# Nanobody substitutions against a YtkA-like protein

The target is a YtkA-like domain-containing protein from Alphaproteobacteria: MELDLSTTRPSSFKKFIVSVNSSLTPIAINKIHSWEIRVKTPDGRPVNDATITIIGGMPMHQHGMPTAPRVTKNLGQGRYLLEGMKFSMTGWWELIVQIDAGSFQDNVTFNLMLR

The starting nanobody, numbered sequentially along its chain: EVQLLESGGGLVQAGDSLRLSCAASGRTLSNFSMGWFRQAPGKEREFVAAINWLRDSTYYADSVKGRFTISRDNAKNTVYLQMNSLKPEDTAIYYCAASRSVYYGYLLREEYYQYWGQGTQVTVSS

Structure prediction before any mutation:
């Protein structure tokens, strides 16, 4: 299986360009940490008033993260602080980001391969 | 808020087919995985089938695999359960439910569903 491990991706319906960045590099198993999510329009303008929902899990194991990560702070310029990230085992993880910015709603999935 | 209403239940003979419908109101189902659960008299409610919102992946309890098919029509805000080759042990109240999760490990468990219908009775006689 070829996984797209890009950390910047267009959303499924192309309403947004979304980037993610972990505060923990490399990501250690069972260590709680934060991520930053950046949301832009396709033409590069920041999206400042999004409601963001996070669903993380392992597709091969069909279970989620041991924690419930959520956005805790709007950092401005389309940037959002996501706290409560924790990965319980090595392998393939997904981070599914649902974005609601008023009349535009979309989602995007990021893949992680943790070793 | 999501309101769910099941329909299509009834009394049928073993071997017959029946299609259940679950109509949603209040919100669209496009961001919700949908599940069917059933409760036979004197038994606990059990998982039957689910379809996730992200990829439309479908999941089935072993007892119904190959006989039941879950599907959805987002334009009609409706989820279906096609039940073929019905058996007396399929007799139960069938419940439709909605969840934000996408993973089978959560979708098979009723505590991960936030919205529930009232149920529709299916009775399969010999």
């Amino acid at each position: 299986m070829e996984l797209d491990l890009s950390t910047t991706r267009p959303s499924s319906f192309k309403k947004f360009i979304v980037s993610v960045n972990s505060s923990l590099t490399p990501i250690a198993i069972n260590k709680i940490h934060s991520w930053e999510i950046r949301v832009k329009t396709p033409d590069g303008r920041p999206v400042n008033d999004a409601t963001i929902t996070i669903i993380g899990g392992m597709p091969m194991h069909q279970h989620g993260m041991p924690t419930a990560p959520r956005v805790t702070k709007n950092l401005g310029q389309g940037r959002y602080l996501l706290e409560g990230m924790k990965f319980s085992m090595t392998g393939w993880w997904e981070l599914i980001v649902q974005i609601d910015a008023g009349s535009f709603q979309d989602n995007v999935t990021f893949n992680l391969m943790l070793r | 808020e999501v309101q769910l209403l099941e329909s299509g239940g009834g009394l049928v003979q073993a071997g017959d087919s029946l299609r259940l419908s679950c109509a949603a109101s209040g919100r669209t189902l496009s961001n919700f995985s949908m599940g069917w659960f059933r409760q036979a008299p004197g038994k606990e409610r059990e998982f039957v089938a689910a379809i996730n919102w992200l990829r439309d992946s479908t999941y089935y309890a072993d007892s119904v695999k190959g006989r039941f098919t879950i599907s959805r029509d987002n334009a009609k805000n409706t989820v279906y359960l096609q039940m073929n080759s019905l058996k007396p042990e399929d007799t139960a109240i069938y419940y439709c439910a909605a969840s934000r999760s996408v993973y089978y490990g959560y979708l098979l468990r009723e505590e991960y569903y936030q919205y529930w219908g009232q149920g529709t009775q299916v009775t399969v006689s010999s």

Nothing here is measured; all structures and effects on binding are computed predictions.

## Y59T/Y106D

The binder's Tyr59 (CDR2) and Tyr106 (CDR3) have no known partners, since the starting design cannot be reliably placed on the target. After Y59T/Y106D, does it bind more or less avidly?

Apparently neither; predicted binding is about unchanged. Its position stays uncertain, and the starting design remains the parent sequence.

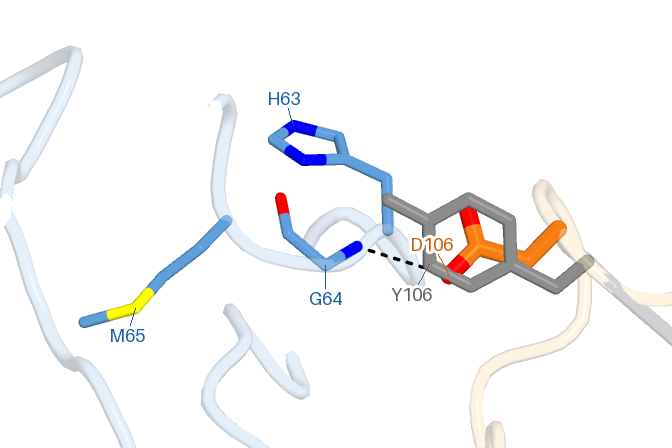
Y106D near the target's His63, Gly64 and Met65, with the old side chain gray, the new one orange and target residues blue. The close-ups each come from a single predicted structure, whose polar contacts are dashed; some don't hold up in repeat predictions, and the text doesn't count them.

## Y59T

Does Y59T alone, trading the ring for a short polar side chain, improve complementarity?

No, predicted binding worsens, again without a dependable pose. This hints that Asp106 offsets the loss in the double mutant.

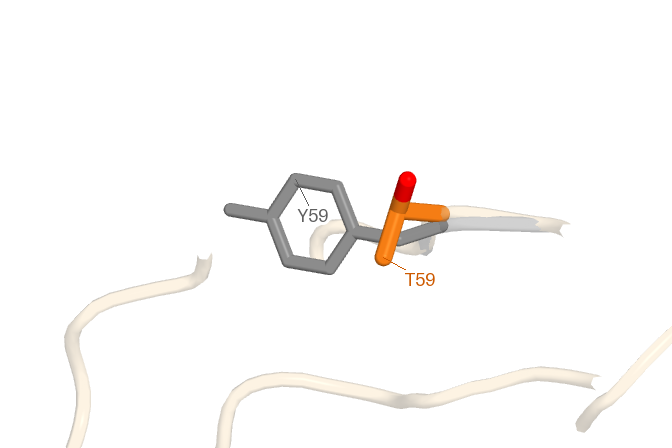
Y59T, with the old binder overlaid on the new pose and no target residue close enough to draw.

## Y103L/Y104N

The binder's Tyr103 and Tyr104, in CDR3, likewise lack established contacts. If Y103L/Y104N were built, would it beat the parent sequence?

Probably not; it is predicted to fall short. Losing both rings may remove useful surface, but no reliable structure shows this.

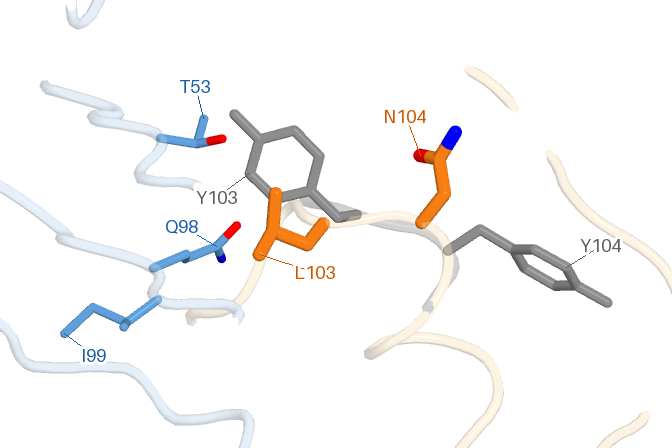
Y103L/Y104N near the target's Thr53, Gln98 and Ile99, with the old binder overlaid on the new pose.

## L54V/Y103L/Y104F

This mutant keeps a ring at 104 and shortens the binder's Leu54 in CDR2, whose partners are also unknown. Does L54V/Y103L/Y104F bind more or less avidly?

Less avidly, the prediction suggests, and docking remains unresolved. Y103L is common to this mutant and the previous one, though neither isolates it.

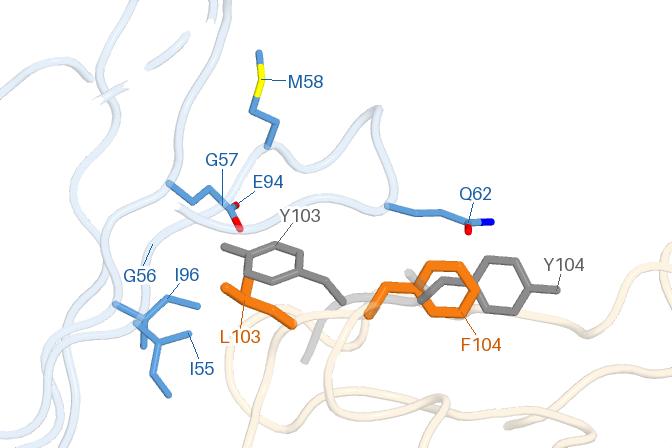
Y103L/Y104F near the target's Ile55 to Met58, Gln62, Glu94 and Ile96.

## W53F/Y106E

Neither Trp53 in the binder's CDR2 nor Tyr106 has an assigned contact. Does W53F/Y106E improve the fit?

Yes, predicted binding improves, and a credible pose emerges. Phe53 rests against the target's Ile96, while Glu106 hydrogen-bonds to the backbone of the target's Gly64. A smaller ring may fit that nonpolar surface, and a carboxylate suits a backbone NH, but their contributions cannot be separated. This becomes the parent sequence.

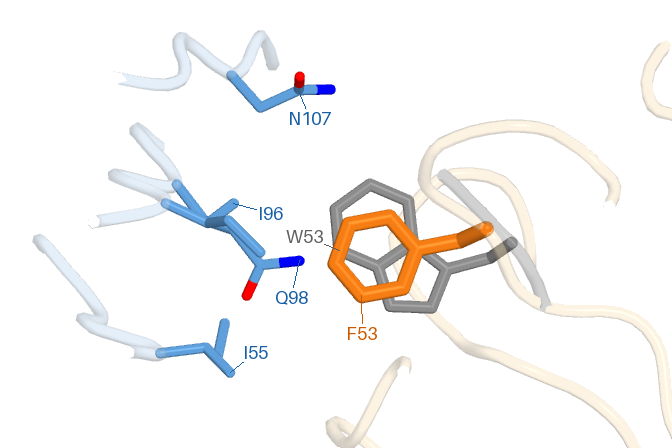
W53F near the target's Ile55, Ile96, Gln98 and Asn107.

## F53P/Y104F

The binder's Phe53 contacts the target's Ile96, and the backbone of its Tyr104 hydrogen-bonds to the target's Gln62. Would F53P/Y104F outperform the parent sequence?

Probably not; it is predicted to fall far short, with no trustworthy pose. Proline removes the aromatic surface and may distort CDR2. Phe104 could still make the backbone bond, though its missing hydroxyl might matter.

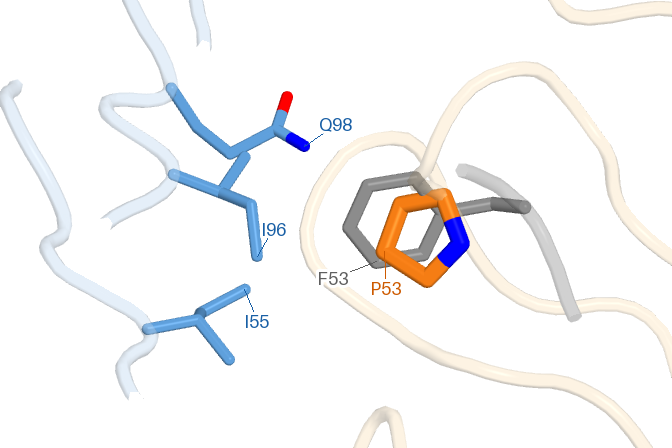
F53P near the target's Ile55, Ile96 and Gln98.

## F53Q/R100K/Y104S

Besides Phe53 and Tyr104, this mutant alters Arg100 in the binder's CDR3, which lies against the target's Thr53 and hydrogen-bonds to its Gln98. After F53Q/R100K/Y104S, is binding more or less avid?

Far less avid, by prediction, and the binder no longer docks convincingly. Glutamine is a polar partner for isoleucine, lysine lacks arginine's broad bonding group, and serine loses a ring. Any of these could be responsible.

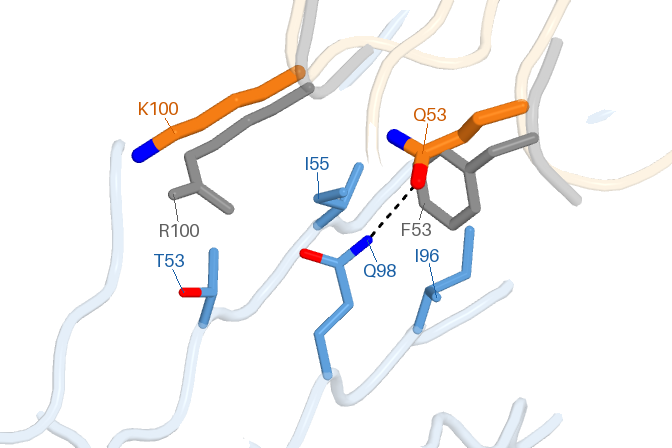
F53Q/R100K near the target's Thr53, Ile55, Ile96 and Gln98.

## N31W

Asn31, in the binder's CDR1, touches the target's Gln98 and hydrogen-bonds to it through the backbone. Does N31W improve complementarity?

Yes, computed binding improves. Trp31 spreads over the target's Gln98, Ile99, Gln105 and Asp106, and the binder's Tyr103 now presses against the target's Glu94. The broad indole probably covers strand surface that asparagine cannot reach, outweighing the lost hydrogen bond. Trp31 is carried forward.

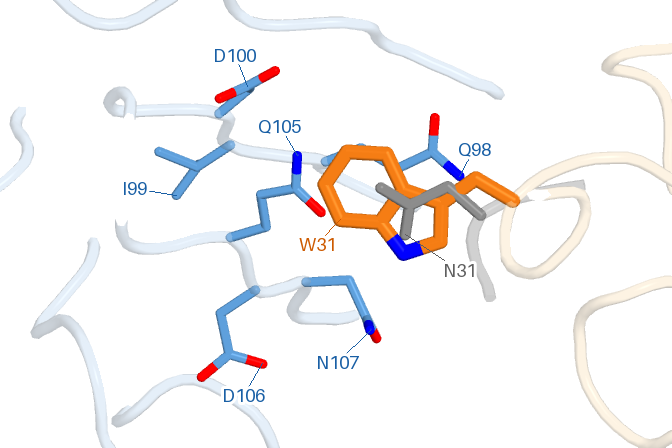
N31W near the target's Gln98 to Asp100 and Gln105 to Asn107.

## L54H/G105R

The binder's Leu54 lies on the target's Ile96, and its Gly105, in CDR3, pairs backbone to backbone with the target's Gln62. Would L54H/G105R beat the parent sequence?

Most likely, yes; predicted binding is stronger. His54 keeps the Ile96 contact, reaches the target's Thr109 and hydrogen-bonds to its Glu94, which the binder's Tyr103 releases. Arg105 preserves the backbone pairing, leans on Gln62 and bonds to the backbone of the target's His61. Both seem to add polar bonds while keeping existing contacts, so neither can take sole credit. Both are retained.

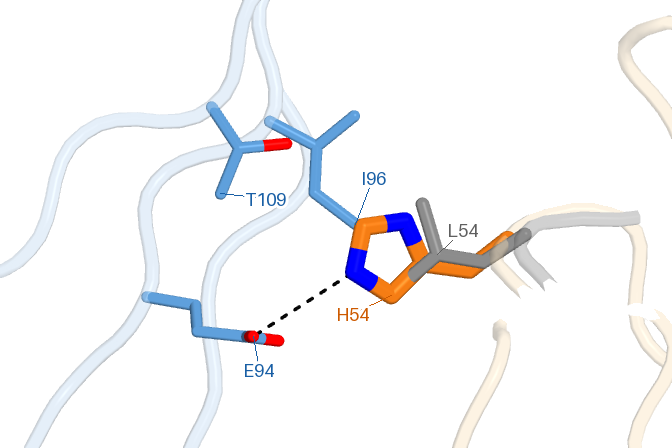
L54H near the target's Glu94, Ile96 and Thr109.

## Y103V

The binder's Tyr103 covers the target's Gly56, Gly57, Gln62, His63 and Gly64, and hydrogen-bonds to the Gly57 backbone. Does Y103V bind more or less avidly?

Much less avidly in the prediction, which no longer settles on a pose. Glycines leave backbone exposed for a flat ring to lie on, and valine probably can neither span it nor reach a bonding partner.

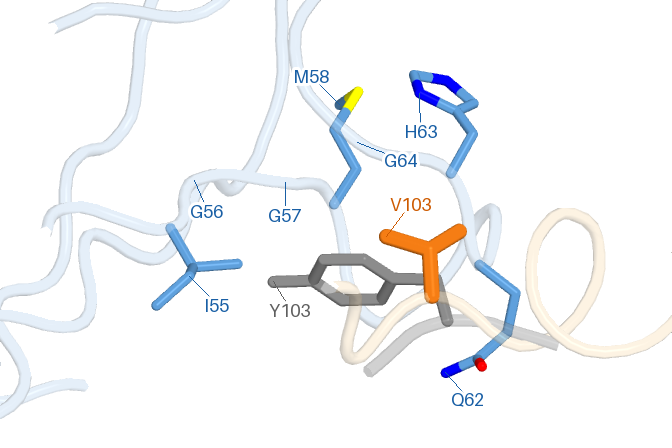
Y103V near the target's Ile55 to Met58 and Gln62 to Gly64, with the mutant overlaid on the earlier pose.

## R55D/Y103F

Arg55, in the binder's CDR2, forms a salt bridge with the target's Glu94, while Tyr103 occupies the glycine-rich patch. Does R55D/Y103F improve the fit?

No, predicted binding worsens, and the binder docks differently. Asp55 finds no lasting partner, and Phe103 moves to the target's Gln98, Ile99, Asp100 and Gln105. Charge reversal beside Glu94, loss of the tyrosine hydroxyl, or both may unsettle the original arrangement.

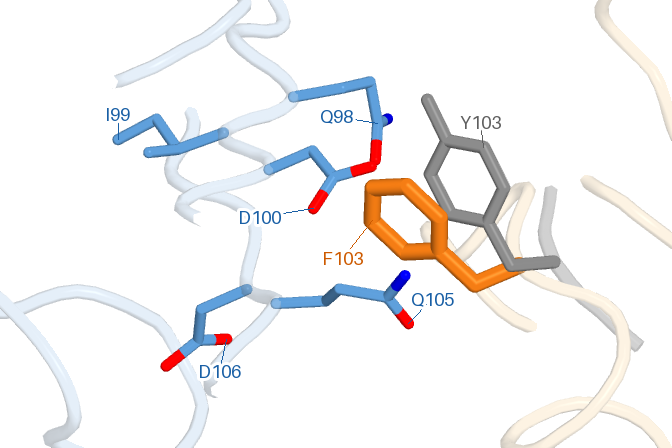
Y103F near the target's Gln98 to Asp100, Gln105 and Asp106, with the old binder overlaid on the new pose.

## F53L

In the current parent sequence, Phe53 nestles against the target's Ile55 and Gln98. Would an F53L mutant bind better?

Probably not; it is expected to fall far short. Leu53 touches only Ile55. Although the binder's Trp31 gains a backbone bond to Gln98, its Tyr59 and Arg105 lose their hydrogen bonds to the target's Gln62, and Arg105 also loses the one to His61. The phenyl ring may help position the whole binder in a way that hydrophobicity alone cannot.

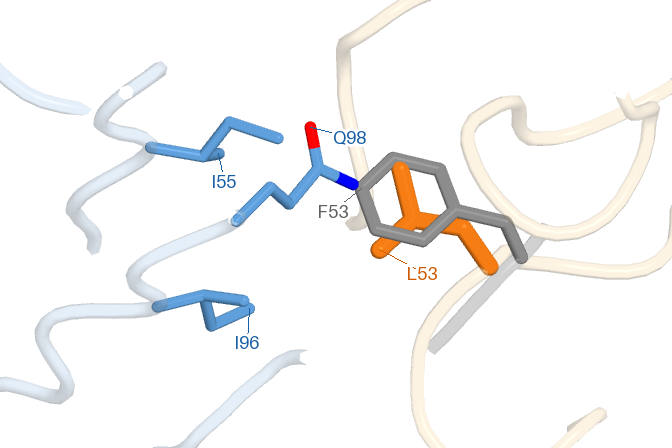
F53L near the target's Ile55, Ile96 and Gln98.

## W31L/E106D

The binder's Trp31 spans the target's Gln98 to Asp100, Gln105 and Asp106, and its Glu106 bonds to the target's Gly64 backbone. After W31L/E106D, is binding more or less avid?

Far less avid, the calculation suggests, with no reliable placement. Leucine offers less surface, and aspartate may be too short to reach Gly64. Since the earlier Asn31 design docks without tryptophan, the shorter acid is a suspect, but it is not tested alone.

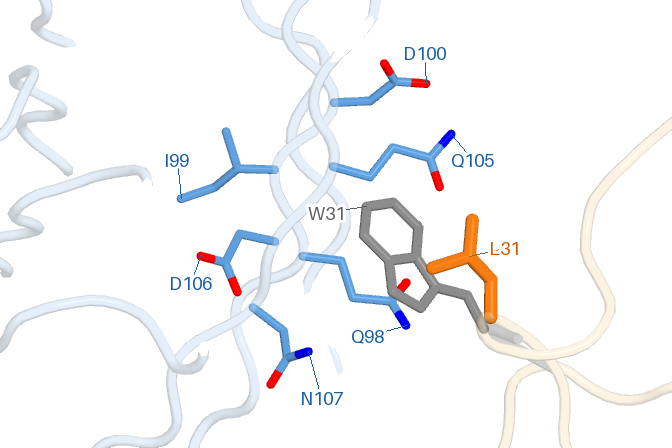
W31L near the target's Gln98 to Asp100 and Gln105 to Asn107.

## L29F/N52D/R109Q

The binder's Leu29 (CDR1), Asn52 (CDR2) and Arg109 (CDR3) make no persistent contact with the target. Does L29F/N52D/R109Q improve complementarity?

Yes, predicted binding improves greatly, although the new residues also stay off the target. The binder's Arg27 gains a salt bridge with the target's Asp100 and a hydrogen bond to its Gly102 backbone, while the binder's Arg55 settles against the target's Pro59. The substitutions may reshape or steady the loops, but the contacts do not reveal which one matters. All three are kept.

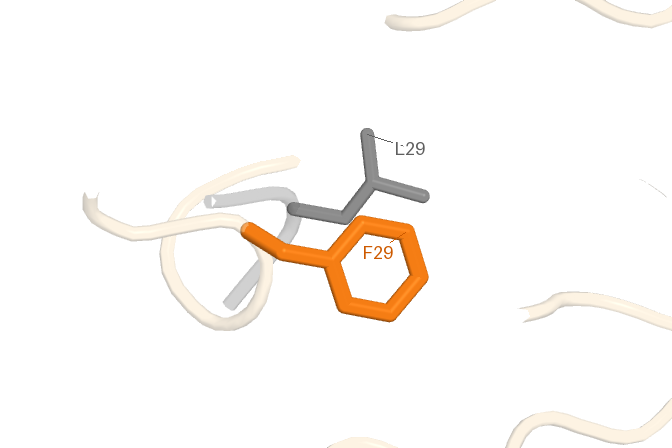
L29F, with no target residue close enough to draw.

## Y59R/R100Y/Y103R

The binder's Tyr59 hydrogen-bonds to the target's Gln62, and its Arg100 engages the target's Thr53 and Gln98. Its Tyr103 covers the glycine-rich patch and bonds to the target's Gly57 and, once again, Glu94. Would Y59R/R100Y/Y103R beat the parent sequence?

Probably not; it is predicted to fall far short, and its pose becomes indeterminate. Replacing Tyr103 could be enough, judging from Y103V, but the other substitutions also disturb hydrogen-bonding residues.

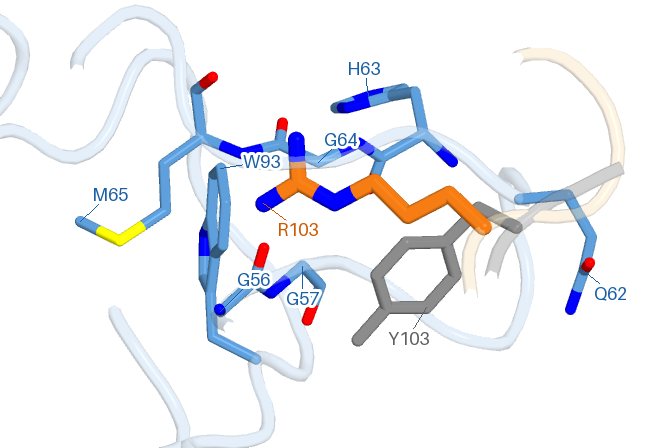
Y103R near the target's Gly56, Gly57, Gln62 to Met65 and Trp93, with the mutant overlaid on the earlier pose.

## What this target favors in a binder

The best design carries L29F/N31W/N52D/W53F/L54H/G105R/Y106E/R109Q and is predicted to bind far better than the start, with a well-defined interface: EVQLLESGGGLVQAGDSLRLSCAASGRTFSWFSMGWFRQAPGKEREFVAAIDFHRDSTYYADSVKGRFTISRDNAKNTVYLQMNSLKPEDTAIYYCAASRSVYYRELLQEEYYQYWGQGTQVTVSS

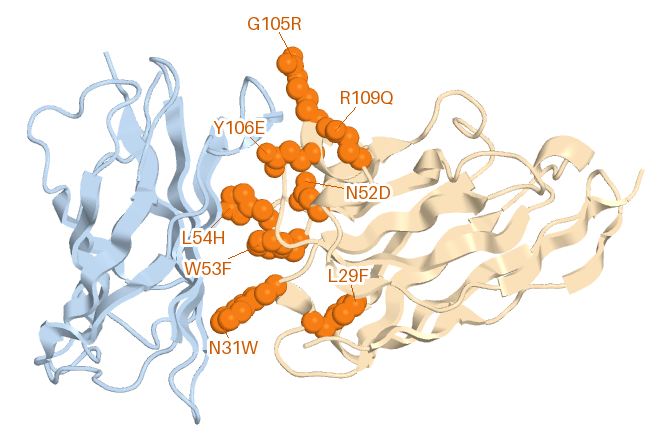
The final complex, with the target pale blue, the binder pale orange and side chains that differ from the start as orange spheres.

The predictions favor aromatic residues at three binder positions, each supported by a single substitution: tyrosine at 103 over the target's glycine-rich patch, tryptophan at 31 across the strands bearing Gln98 and Gln105, and phenylalanine at 53.

Around these, the modelled interface uses polar partners. The binder's Arg27 meets the target's Asp100, His54 and Arg55 meet Glu94, and Arg100 meets Gln98. Its Tyr59, Tyr104 and Arg105 bond to the target's Gln62, and Glu106 reaches the Gly64 backbone. Support for these comes from contacts and combined substitutions, as does the hint that residues outside the interface help arrange the loops.

The predictions disfavor aliphatic replacements for Phe53 or Tyr103. With less certainty, they also argue against an acid at 55, shorter side chains at 31 and 106, and replacing Tyr59, Arg100 or Tyr104.